# Mutating a minibinder against Mu-like prophage protein gp36

The target is Mu-like prophage protein gp36.

Target sequence: MTYATRADIEAIYGASHLATLVAHDVDLDVAVGRALDAAARQMEPYLRKRYRLPLPAGASQMLMQCAIDIACWQLAPAGDRISEQIEKRAKLRLEFLRELAAGKVDLVELDTYLLQPAAEGTVSEGSTSGASFSADQRRWPAGGDML

Starting minibinder sequence: SSFRERMAQLKKLMLKAIDRLEKKAKKLKGSEEFLELAKEAREHVEKGRNRKALRVVLRMKKYAMERDDLKELSGNIQDLQDLVLEAIVEEARQ

This is the structural model for those sequences.
Amino acid sequence: MTYATRADIEAIYGASHLATLVAHDVDLDVAVGRALDAAARQMEPYLRKRYRLPLPAGASQMLMQCAIDIACWQLAPAGDRISEQIEKRAKLRLEFLRELAAGKVDLVELDTYLLQPAAEGTVSEGSTSGASFSADQRRWPAGGDML
Amino acid sequence: SSFRERMAQLKKLMLKAIDRLEKKAKKLKGSEEFLELAKEAREHVEKGRNRKALRVVLRMKKYAMERDDLKELSGNIQDLQDLVLEAIVEEARQ
């Protein structure tokens, strides 16, 4: 399960962006595929704390962008200023995932996949944290069986 | 107060990023709906509604990505998204 594709990266950053990150002699499709897989593995410990996995492809545009930026960081060479910008962006995405896992921020588009329904069940209009009080009531326990 | 100073700084930077986007988009063909989204994002940023601002910024990104004439905005939209996300994370840490 990956949360983004090479095409998603190229749509946001342009077709030549990946070529600037990867050594000239490296198979770009293989390198990008590995980076996207690694990004997914890095994201899943955070997501697993709150959501039933796997999530459907395209379930969240924000998760797609986290995967893109973490993958670009995995590809970028160390020690230049472009790599520093990419690192800063990826670290911001990981910080967001950490706060998501802690319940301090929410992605309302993922509410149907929550392991535990919001404890209060109240939807706040206009609140940036309103998703933490989702009214979508699912009775399915996390795992549902002996898992 | 350091948190309040940081949030005020981020708000100022977000509004400046929106200004740059609007200025650049006005020169581009087919930008009318993009400019309405930018106006909506500005309203949420001004009122401190950072989660709603992020949703509008993601809609701006999708709209621009679907149109060749607006694809050059991609970098500026990404810069705005980063600022909004930074504000969301900073707020969550309080």

All structures and binding effects here are model predictions, and experiments might show something different.

Step 1. Three mutations enter the binder's third helix: arginine 51 to isoleucine, arginine 55 to phenylalanine and methionine 65 to tryptophan. Originally, Arg51 grazes target Val105 and Asp106, Arg55 grazes target Val108, and Met65 rests on target Ala11 and Ile12. Where these mutations are made, predicted affinity falls sharply, so the starting design remains the incumbent, the best so far. The variant has no reliable bound position. Tryptophan may be too bulky for its site, but no single mutation can be blamed.

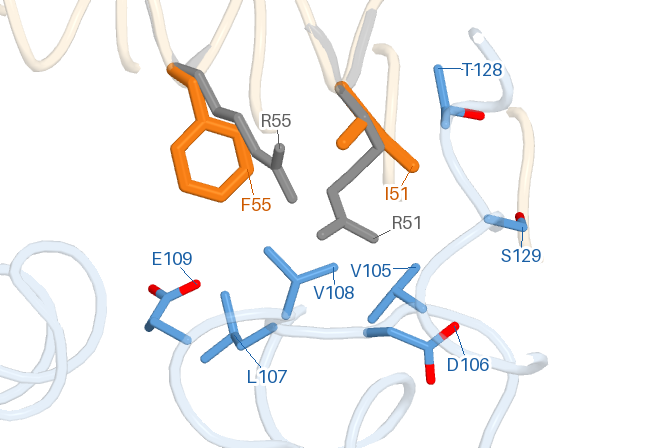
Arginine 55 to phenylalanine and arginine 51 to isoleucine, overlaid on the earlier pose near target Val105, Asp106 and Val108, with old side chains gray, new ones orange and target residues blue. Dashes in these pictures mark polar contacts in a single prediction; some don't hold up in repeat predictions, and the text doesn't count them.

Step 2. The binder changes lysine 52 to glutamate, leucine 85 to lysine and valine 89 to lysine. Lys52 lies against target Gly126. On the fourth helix, Leu85 nestles among target Met62, Leu92, Arg93 and Phe96, while Val89 meets target Glu95 and Phe96. The variant is predicted to bind far less strongly and is dropped. No dependable complex emerges. Burying lysine charges in a largely hydrophobic patch is a plausible cause, although the mutations are not tested separately.

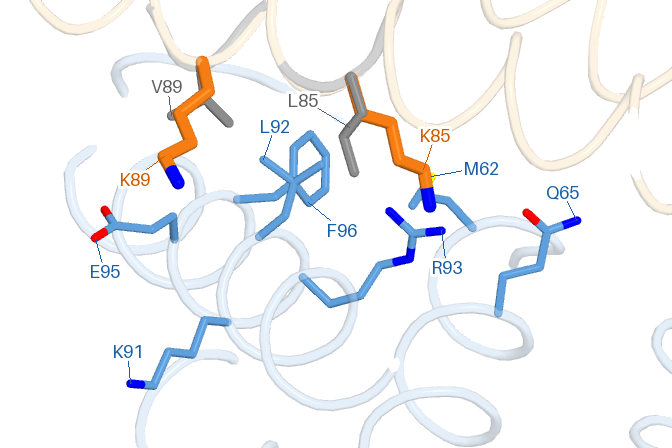
Leucine 85 to lysine and valine 89 to lysine, overlaid on the earlier pose beside target Met62, Leu92 and Phe96.

Step 3. The mutation is glutamine 78 to asparagine. Binder Gln78, on the fourth helix, hydrogen-bonds to target Tyr13 and leans on both that ring and target Arg89. Incorporating asparagine is expected to reduce affinity greatly, and the incumbent stays. Asn78 only brushes target Ile12, Tyr13 and Gln65. The binder shifts, bringing its Met65 against target Met64 and breaking the hydrogen bond from its Ser74 to the backbone of target Ile12. Asparagine keeps the amide but is one methylene shorter, suggesting that reach matters.

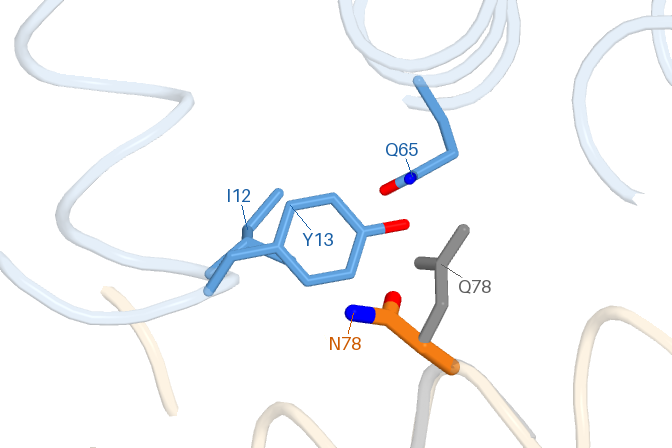
Glutamine 78 to asparagine near target Ile12, Tyr13 and Gln65, with the old binder overlaid on the new pose.

Step 4. The binder changes asparagine 50 to histidine, aspartate 82 to valine and valine 89 to lysine. Asn50 has no lasting target contact, Asp82 forms salt bridges with target Arg89 and Arg93, and Val89 meets target Glu95 and Phe96. If these mutations go ahead, the incumbent is predicted to remain much the better binder. The variant cannot be placed on the target with confidence. Removing the charge that pairs with the arginines may contribute, as may the lysine shared with step 2.

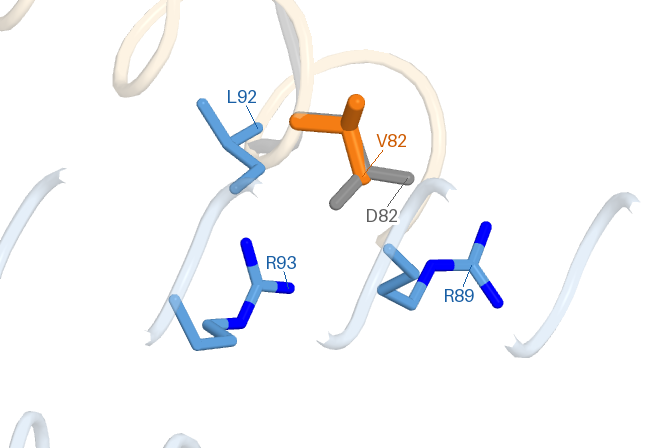
Aspartate 82 to valine, overlaid on the earlier pose beside target Arg89, Leu92 and Arg93.

Step 5. The fourth helix changes isoleucine 88 to valine, at a position that lightly touches target Val105. Where this mutation is made, computed affinity climbs steeply, and the variant becomes the incumbent. Val88 touches the same residue just as lightly. Elsewhere, binder Leu58 gains contact with target Met62, while target Arg89 loses its packing with binder Gln78 and its salt bridge with binder Asp79. A smaller side chain may let the helices settle differently, but the contacts do not explain so large a gain.

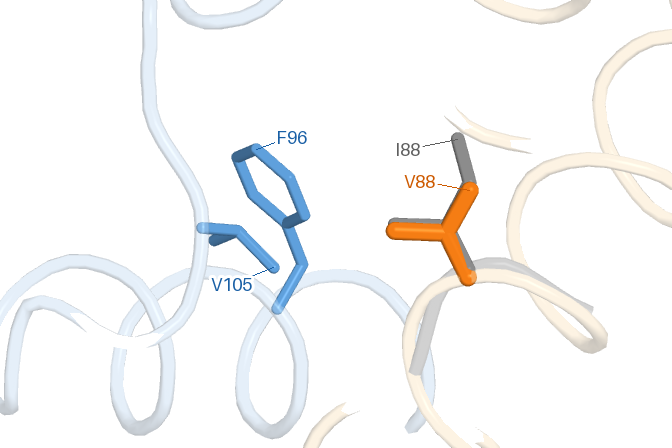
Isoleucine 88 to valine, with target Phe96 and Val105.

Step 6. The mutation is aspartate 82 to asparagine. Binder Asp82 lies against target Arg89 and pairs its charge with both that residue and target Arg93. The variant is predicted to bind much less strongly and is set aside. Asn82 manages only a hydrogen bond to target Arg93, and binder Ser74 loses its bond to the backbone of target Ile12. Because asparagine nearly matches aspartate in shape, the missing negative charge is the likely cause.

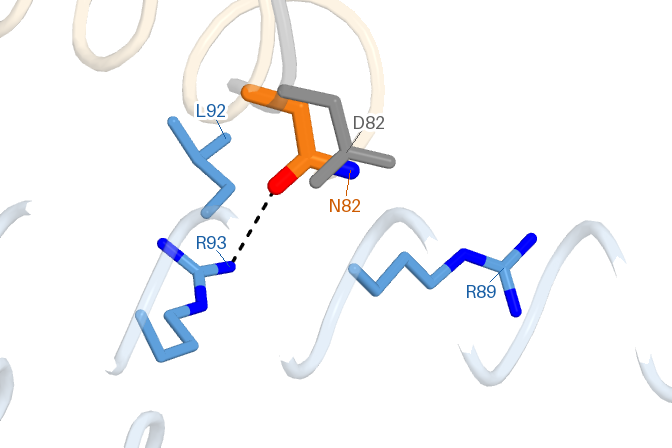
Aspartate 82 to asparagine, with target Arg89, Leu92 and Arg93.

Step 7. The fourth helix changes serine 74 to glycine, glutamine 81 to isoleucine and arginine 93 to asparagine. Ser74 hydrogen-bonds to the backbone of target Ile12, Gln81 skims target Met62, Gln65 and Arg93, and the binder's own Arg93 forms a salt bridge with target Glu95. Incorporating the set is predicted to boost affinity, and all three are carried forward. Ile81 now packs against target Gln65, Gly74 has no stable contact, and Asn93 only grazes target Glu95 and Glu99. Binder Leu54 reaches target Met62, binder Leu58 reaches target Gln65, and binder Asp79 regains its salt bridge. Meanwhile, binder Lys61 and Gln78 lose hydrogen bonds to target Gln65 and Tyr13, respectively, and binder Met65 leaves target Ile12. The gain may reflect this broad repacking and cannot be assigned to one mutation.

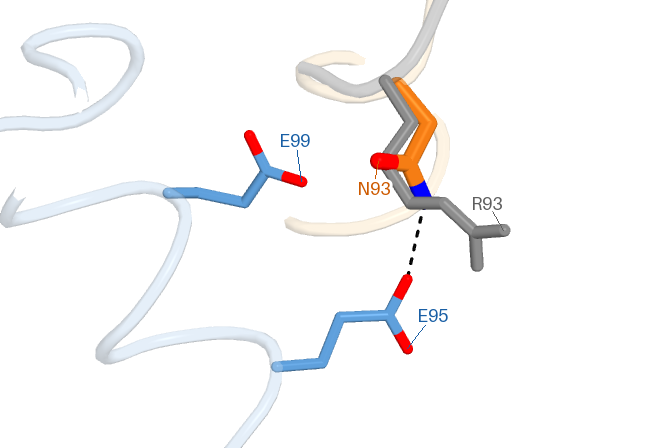
Arginine 93 to asparagine in the binder, with target Glu95 and Glu99.

Step 8. The binder changes arginine 51 to tyrosine, leucine 58 to phenylalanine and alanine 92 to threonine. In the incumbent, Arg51 hydrogen-bonds to the backbone of target Lys104, Leu58 fits against target Gln61, Met62 and Gln65, and Ala92 meets target Glu99. Where these mutations are made, modelled affinity drops steeply, and none is kept. No trustworthy bound arrangement is found. Crowding at position 58 or 92 is possible, since both packed side chains grow.

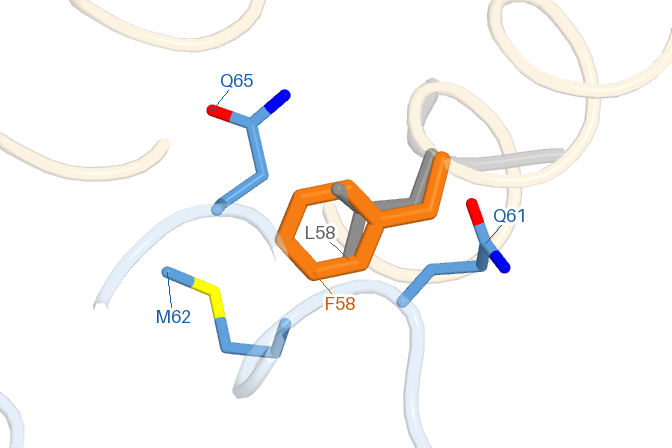
Leucine 58 to phenylalanine, overlaid on the earlier pose beside target Gln61, Met62 and Gln65.

Step 9. Mutating valine 88 to isoleucine restores the binder's original residue where valine just brushes target Phe96 and Val105. The variant is predicted to bind less strongly, so valine stays. Ile88 packs against both target residues. Binder Arg51 gains a salt bridge to target Asp106, and binder Met65 and Gln78 recover the contacts lost in step 7, while binder Lys62 leaves target Gln61. The outcome agrees with step 5, but again the contacts do not explain it: added contacts need not mean a better design.

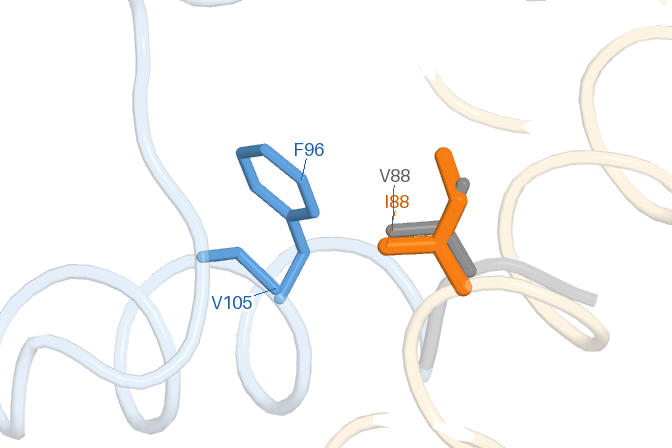
Valine 88 to isoleucine, with target Phe96 and Val105.

Step 10. Mutating aspartate 82 to tyrosine replaces the binder's salt-bridge partner for target Arg89 and Arg93. Incorporating the change is expected to reduce affinity greatly, and aspartate is retained. Tyr82 hydrogen-bonds to target Tyr13 and Asp69 and still lies against target Arg89, but the salt bridges vanish, as does that of binder Asp79. As in step 6, neutral hydrogen bonds appear to be a poor substitute for charge beside these arginines.

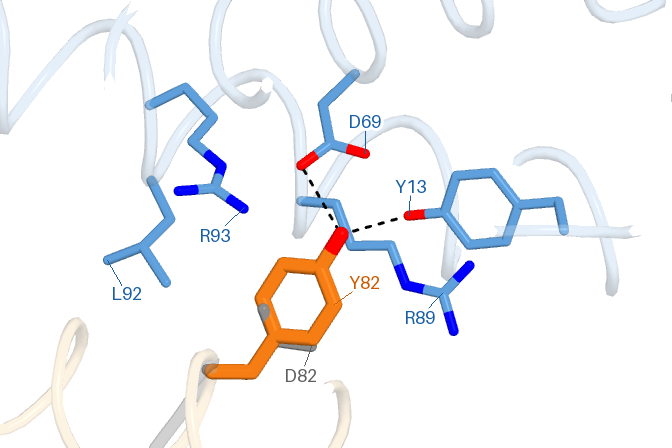
Aspartate 82 to tyrosine, with target Tyr13, Asp69, Arg89 and Arg93.

Step 11. The binder's third helix changes lysine 61 to glutamine, where lysine rests on target Ile12. If this mutation goes ahead, the incumbent is predicted to be outperformed as a binder, so the variant replaces it. The new glutamine keeps that contact and hydrogen-bonds to target Gln61 and Gln65. Binder Met65 gains packing against target Ile12 and Met64, and binder Gln78 bonds again to target Tyr13, although binder Leu58 and Lys62 lose some packing. An amide can both donate and accept hydrogen bonds, which may suit the target's glutamines better than lysine's charged tip.

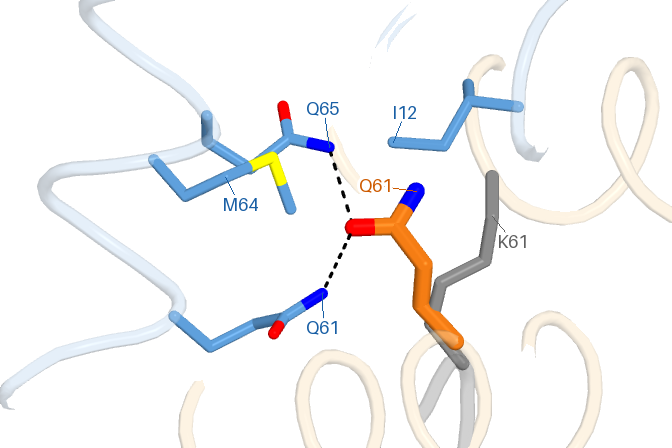
Lysine 61 to glutamine in the binder, with target Ile12, Gln61, Met64 and Gln65.

Step 12. The mutation is valine 89 to methionine. Binder Val89 now sits against target Leu92, Glu95 and Phe96. Where this mutation is made, predicted affinity is roughly preserved, and the incumbent stands. Met89 trades target Leu92 for Glu99, while binder Arg51, Leu54 and Leu85 each lose some packing. The site seems to accommodate a longer uncharged side chain without rewarding it.

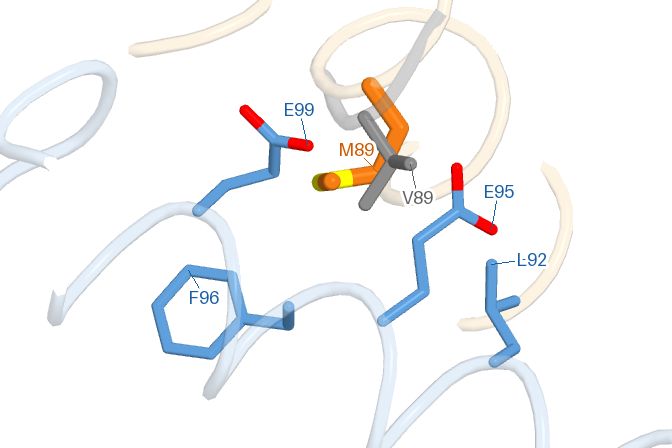
Valine 89 to methionine, with target Leu92, Glu95, Phe96 and Glu99.

Step 13. The binder changes arginine 51 to leucine, methionine 65 to threonine and isoleucine 81 to threonine. Arg51 engages the backbone of target Lys104 and the neighboring Val105, Met65 covers target Ala11, Ile12 and Met64, and Ile81 meets target Gln65. The variant is predicted to bind about as strongly and is not adopted. Thr65 still covers target Ala11 and Ile12, whereas Leu51 and Thr81 merely graze target Asp106 and Arg93, respectively. Binder Gln61 loses its hydrogen bonds, so these are apparently not indispensable. New packing by binder Leu58, Lys62 and Val88 may compensate.

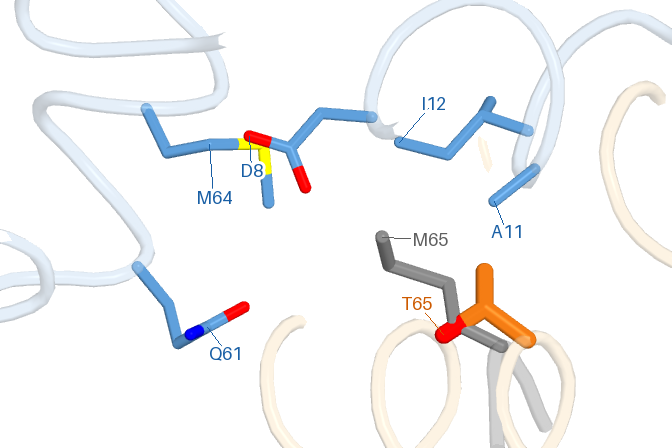
Methionine 65 to threonine, with target Ala11, Ile12 and Met64.

Step 14. The mutation is glutamine 78 to methionine. Binder Gln78 now rests on target Ile12 and Tyr13 and hydrogen-bonds to target Tyr13, Gln65 and Asp69. Incorporating methionine is not expected to alter affinity appreciably, and glutamine stays. Met78 packs against target Tyr13, Gln65 and Arg89, while binder Ile81 loses contact with target Gln65. Taken with step 3, this suggests that length matters more than the amide, with packing able to replace hydrogen bonds.

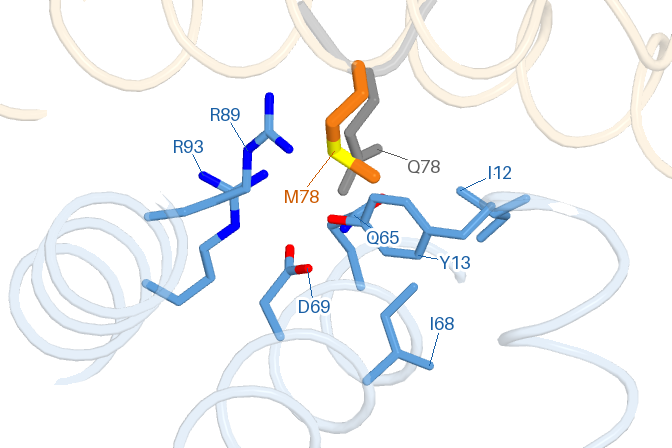
Glutamine 78 to methionine, with target Tyr13, Gln65, Asp69 and Arg89.

Step 15. The fourth helix changes glutamate 86 to leucine, valine 88 to isoleucine and valine 89 to threonine. Glu86 lies on target Leu92, Val88 skims target Phe96 and Val105, and Val89 meets target Leu92, Glu95 and Phe96. If these mutations go ahead, the incumbent is predicted to be roughly matched as a binder, so it remains. Leu86 keeps target Leu92, Ile88 grazes target Val105, and Thr89 retains only target Glu95. Binder Asp82 and Ala92 gain packing against target Leu92 and Lys104, respectively. The accompanying mutations may offset the cost that isoleucine carries in step 9.

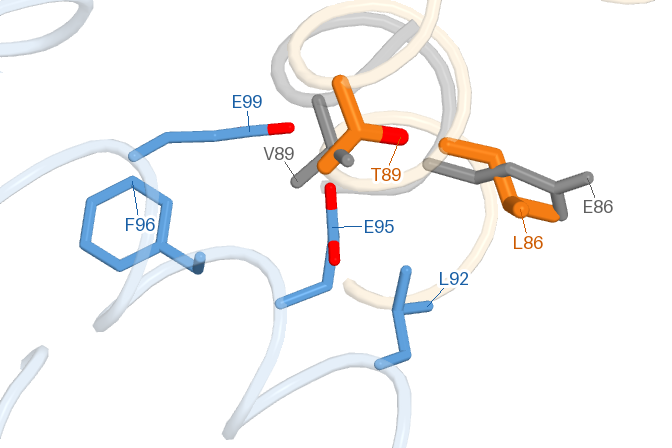
Valine 89 to threonine and glutamate 86 to leucine, with target Leu92, Glu95 and Phe96.

Step 16. Mutating isoleucine 81 to leucine moves the branch point of a binder side chain lying against target Gln65. Where this mutation is made, computed affinity is essentially preserved, and the incumbent is kept. Leu81 makes the same contact, so the exact shape seems unimportant.

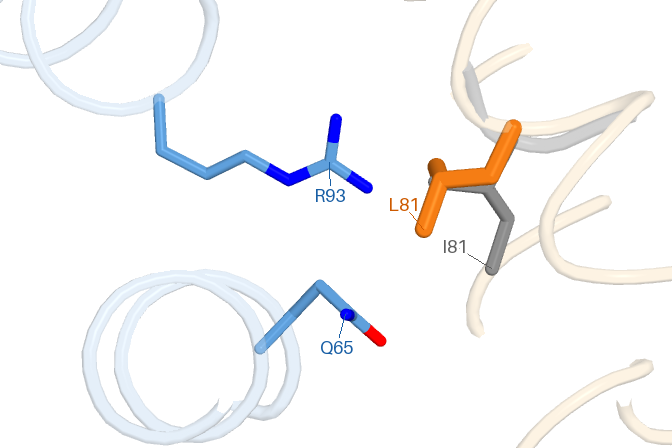
Isoleucine 81 to leucine, with target Gln65 and Arg93.

Step 17. Mutating isoleucine 81 to glutamine puts the binder's starting residue back where isoleucine touches target Gln65. The variant is predicted to bind about as strongly, and isoleucine stays. Gln81 keeps the packing and adds a hydrogen bond to target Arg93. Isoleucine may therefore not be the source of the gain in step 7, although binder position 61 has changed since then.

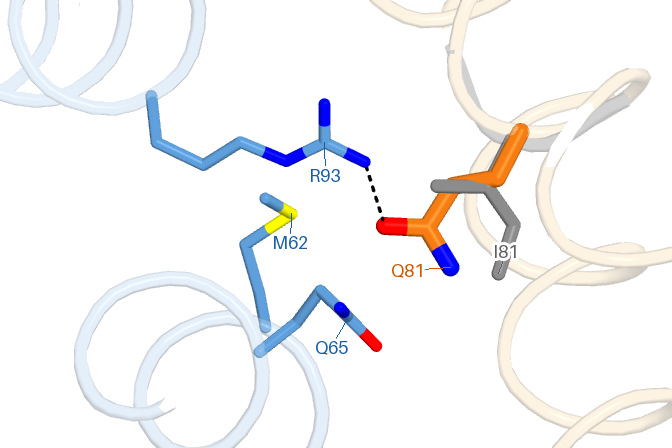
Isoleucine 81 to glutamine, with target Met62, Gln65 and Arg93.

Step 18. The mutation is aspartate 79 to glutamine. Binder Asp79 forms a salt bridge with target Arg89. Incorporating glutamine is expected to leave affinity about the same, and the incumbent holds. Gln79 makes no persistent target contact. This salt bridge appears dispensable, perhaps because binder Asp82 already pairs with the same arginine.

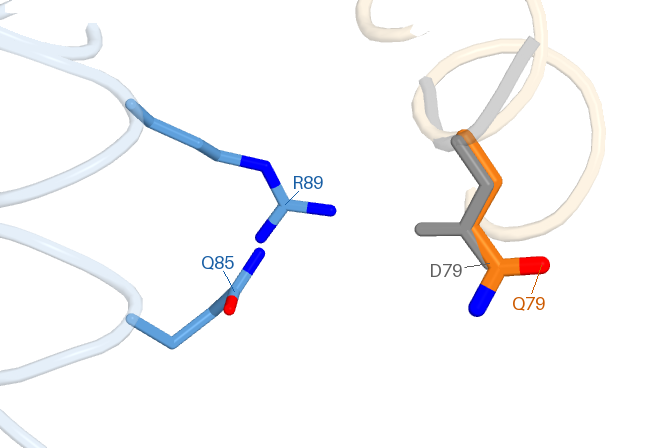
Aspartate 79 to glutamine, with target Gln85 and Arg89.

The best design overall comes from step 11 and is predicted to bind far more strongly than the start. It carries lysine 61 to glutamine, serine 74 to glycine, glutamine 81 to isoleucine, isoleucine 88 to valine and arginine 93 to asparagine, and its interface is modelled with confidence.

Final sequence: SSFRERMAQLKKLMLKAIDRLEKKAKKLKGSEEFLELAKEAREHVEKGRNRKALRVVLRMQKYAMERDDLKELGGNIQDLIDLVLEAVVEEANQ

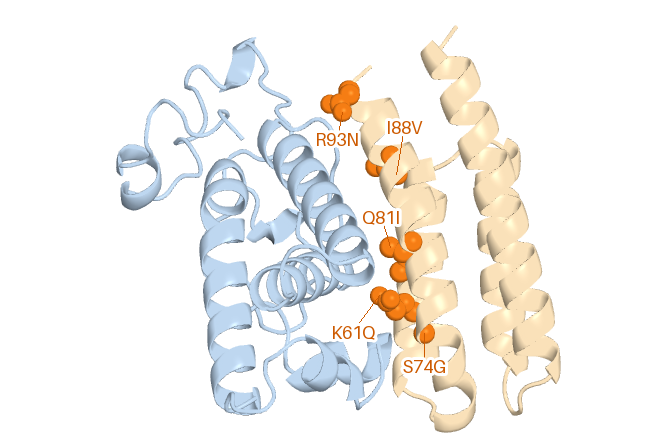
The whole final complex, with the target pale blue, the binder pale orange and side chains that differ from the start as orange spheres.

Against gp36, the predictions favor an interface carried by the binder's third and fourth helices. Their clearest preference is for a negative charge at binder position 82, facing target Arg89 and Arg93. They also favor a side chain at 78 long enough to pack against target Tyr13, whether glutamine or methionine, a glutamine at 61 opposite target Gln61 and Gln65, and valine over isoleucine at 88. Binder Leu54, Leu58, Leu85 and Val89 cover the hydrophobic surface of target Met62, Leu92 and Phe96, although the leucines are never tested singly. Binder positions 79 and 81 are permissive, and 89 accepts the uncharged replacements tried.

The predictions disfavor neutralizing binder position 82 or shortening 78. Less certainly, because the evidence comes from combined mutations, they also argue against lysine at 85 or 89 and added bulk at 58, 65 or 92.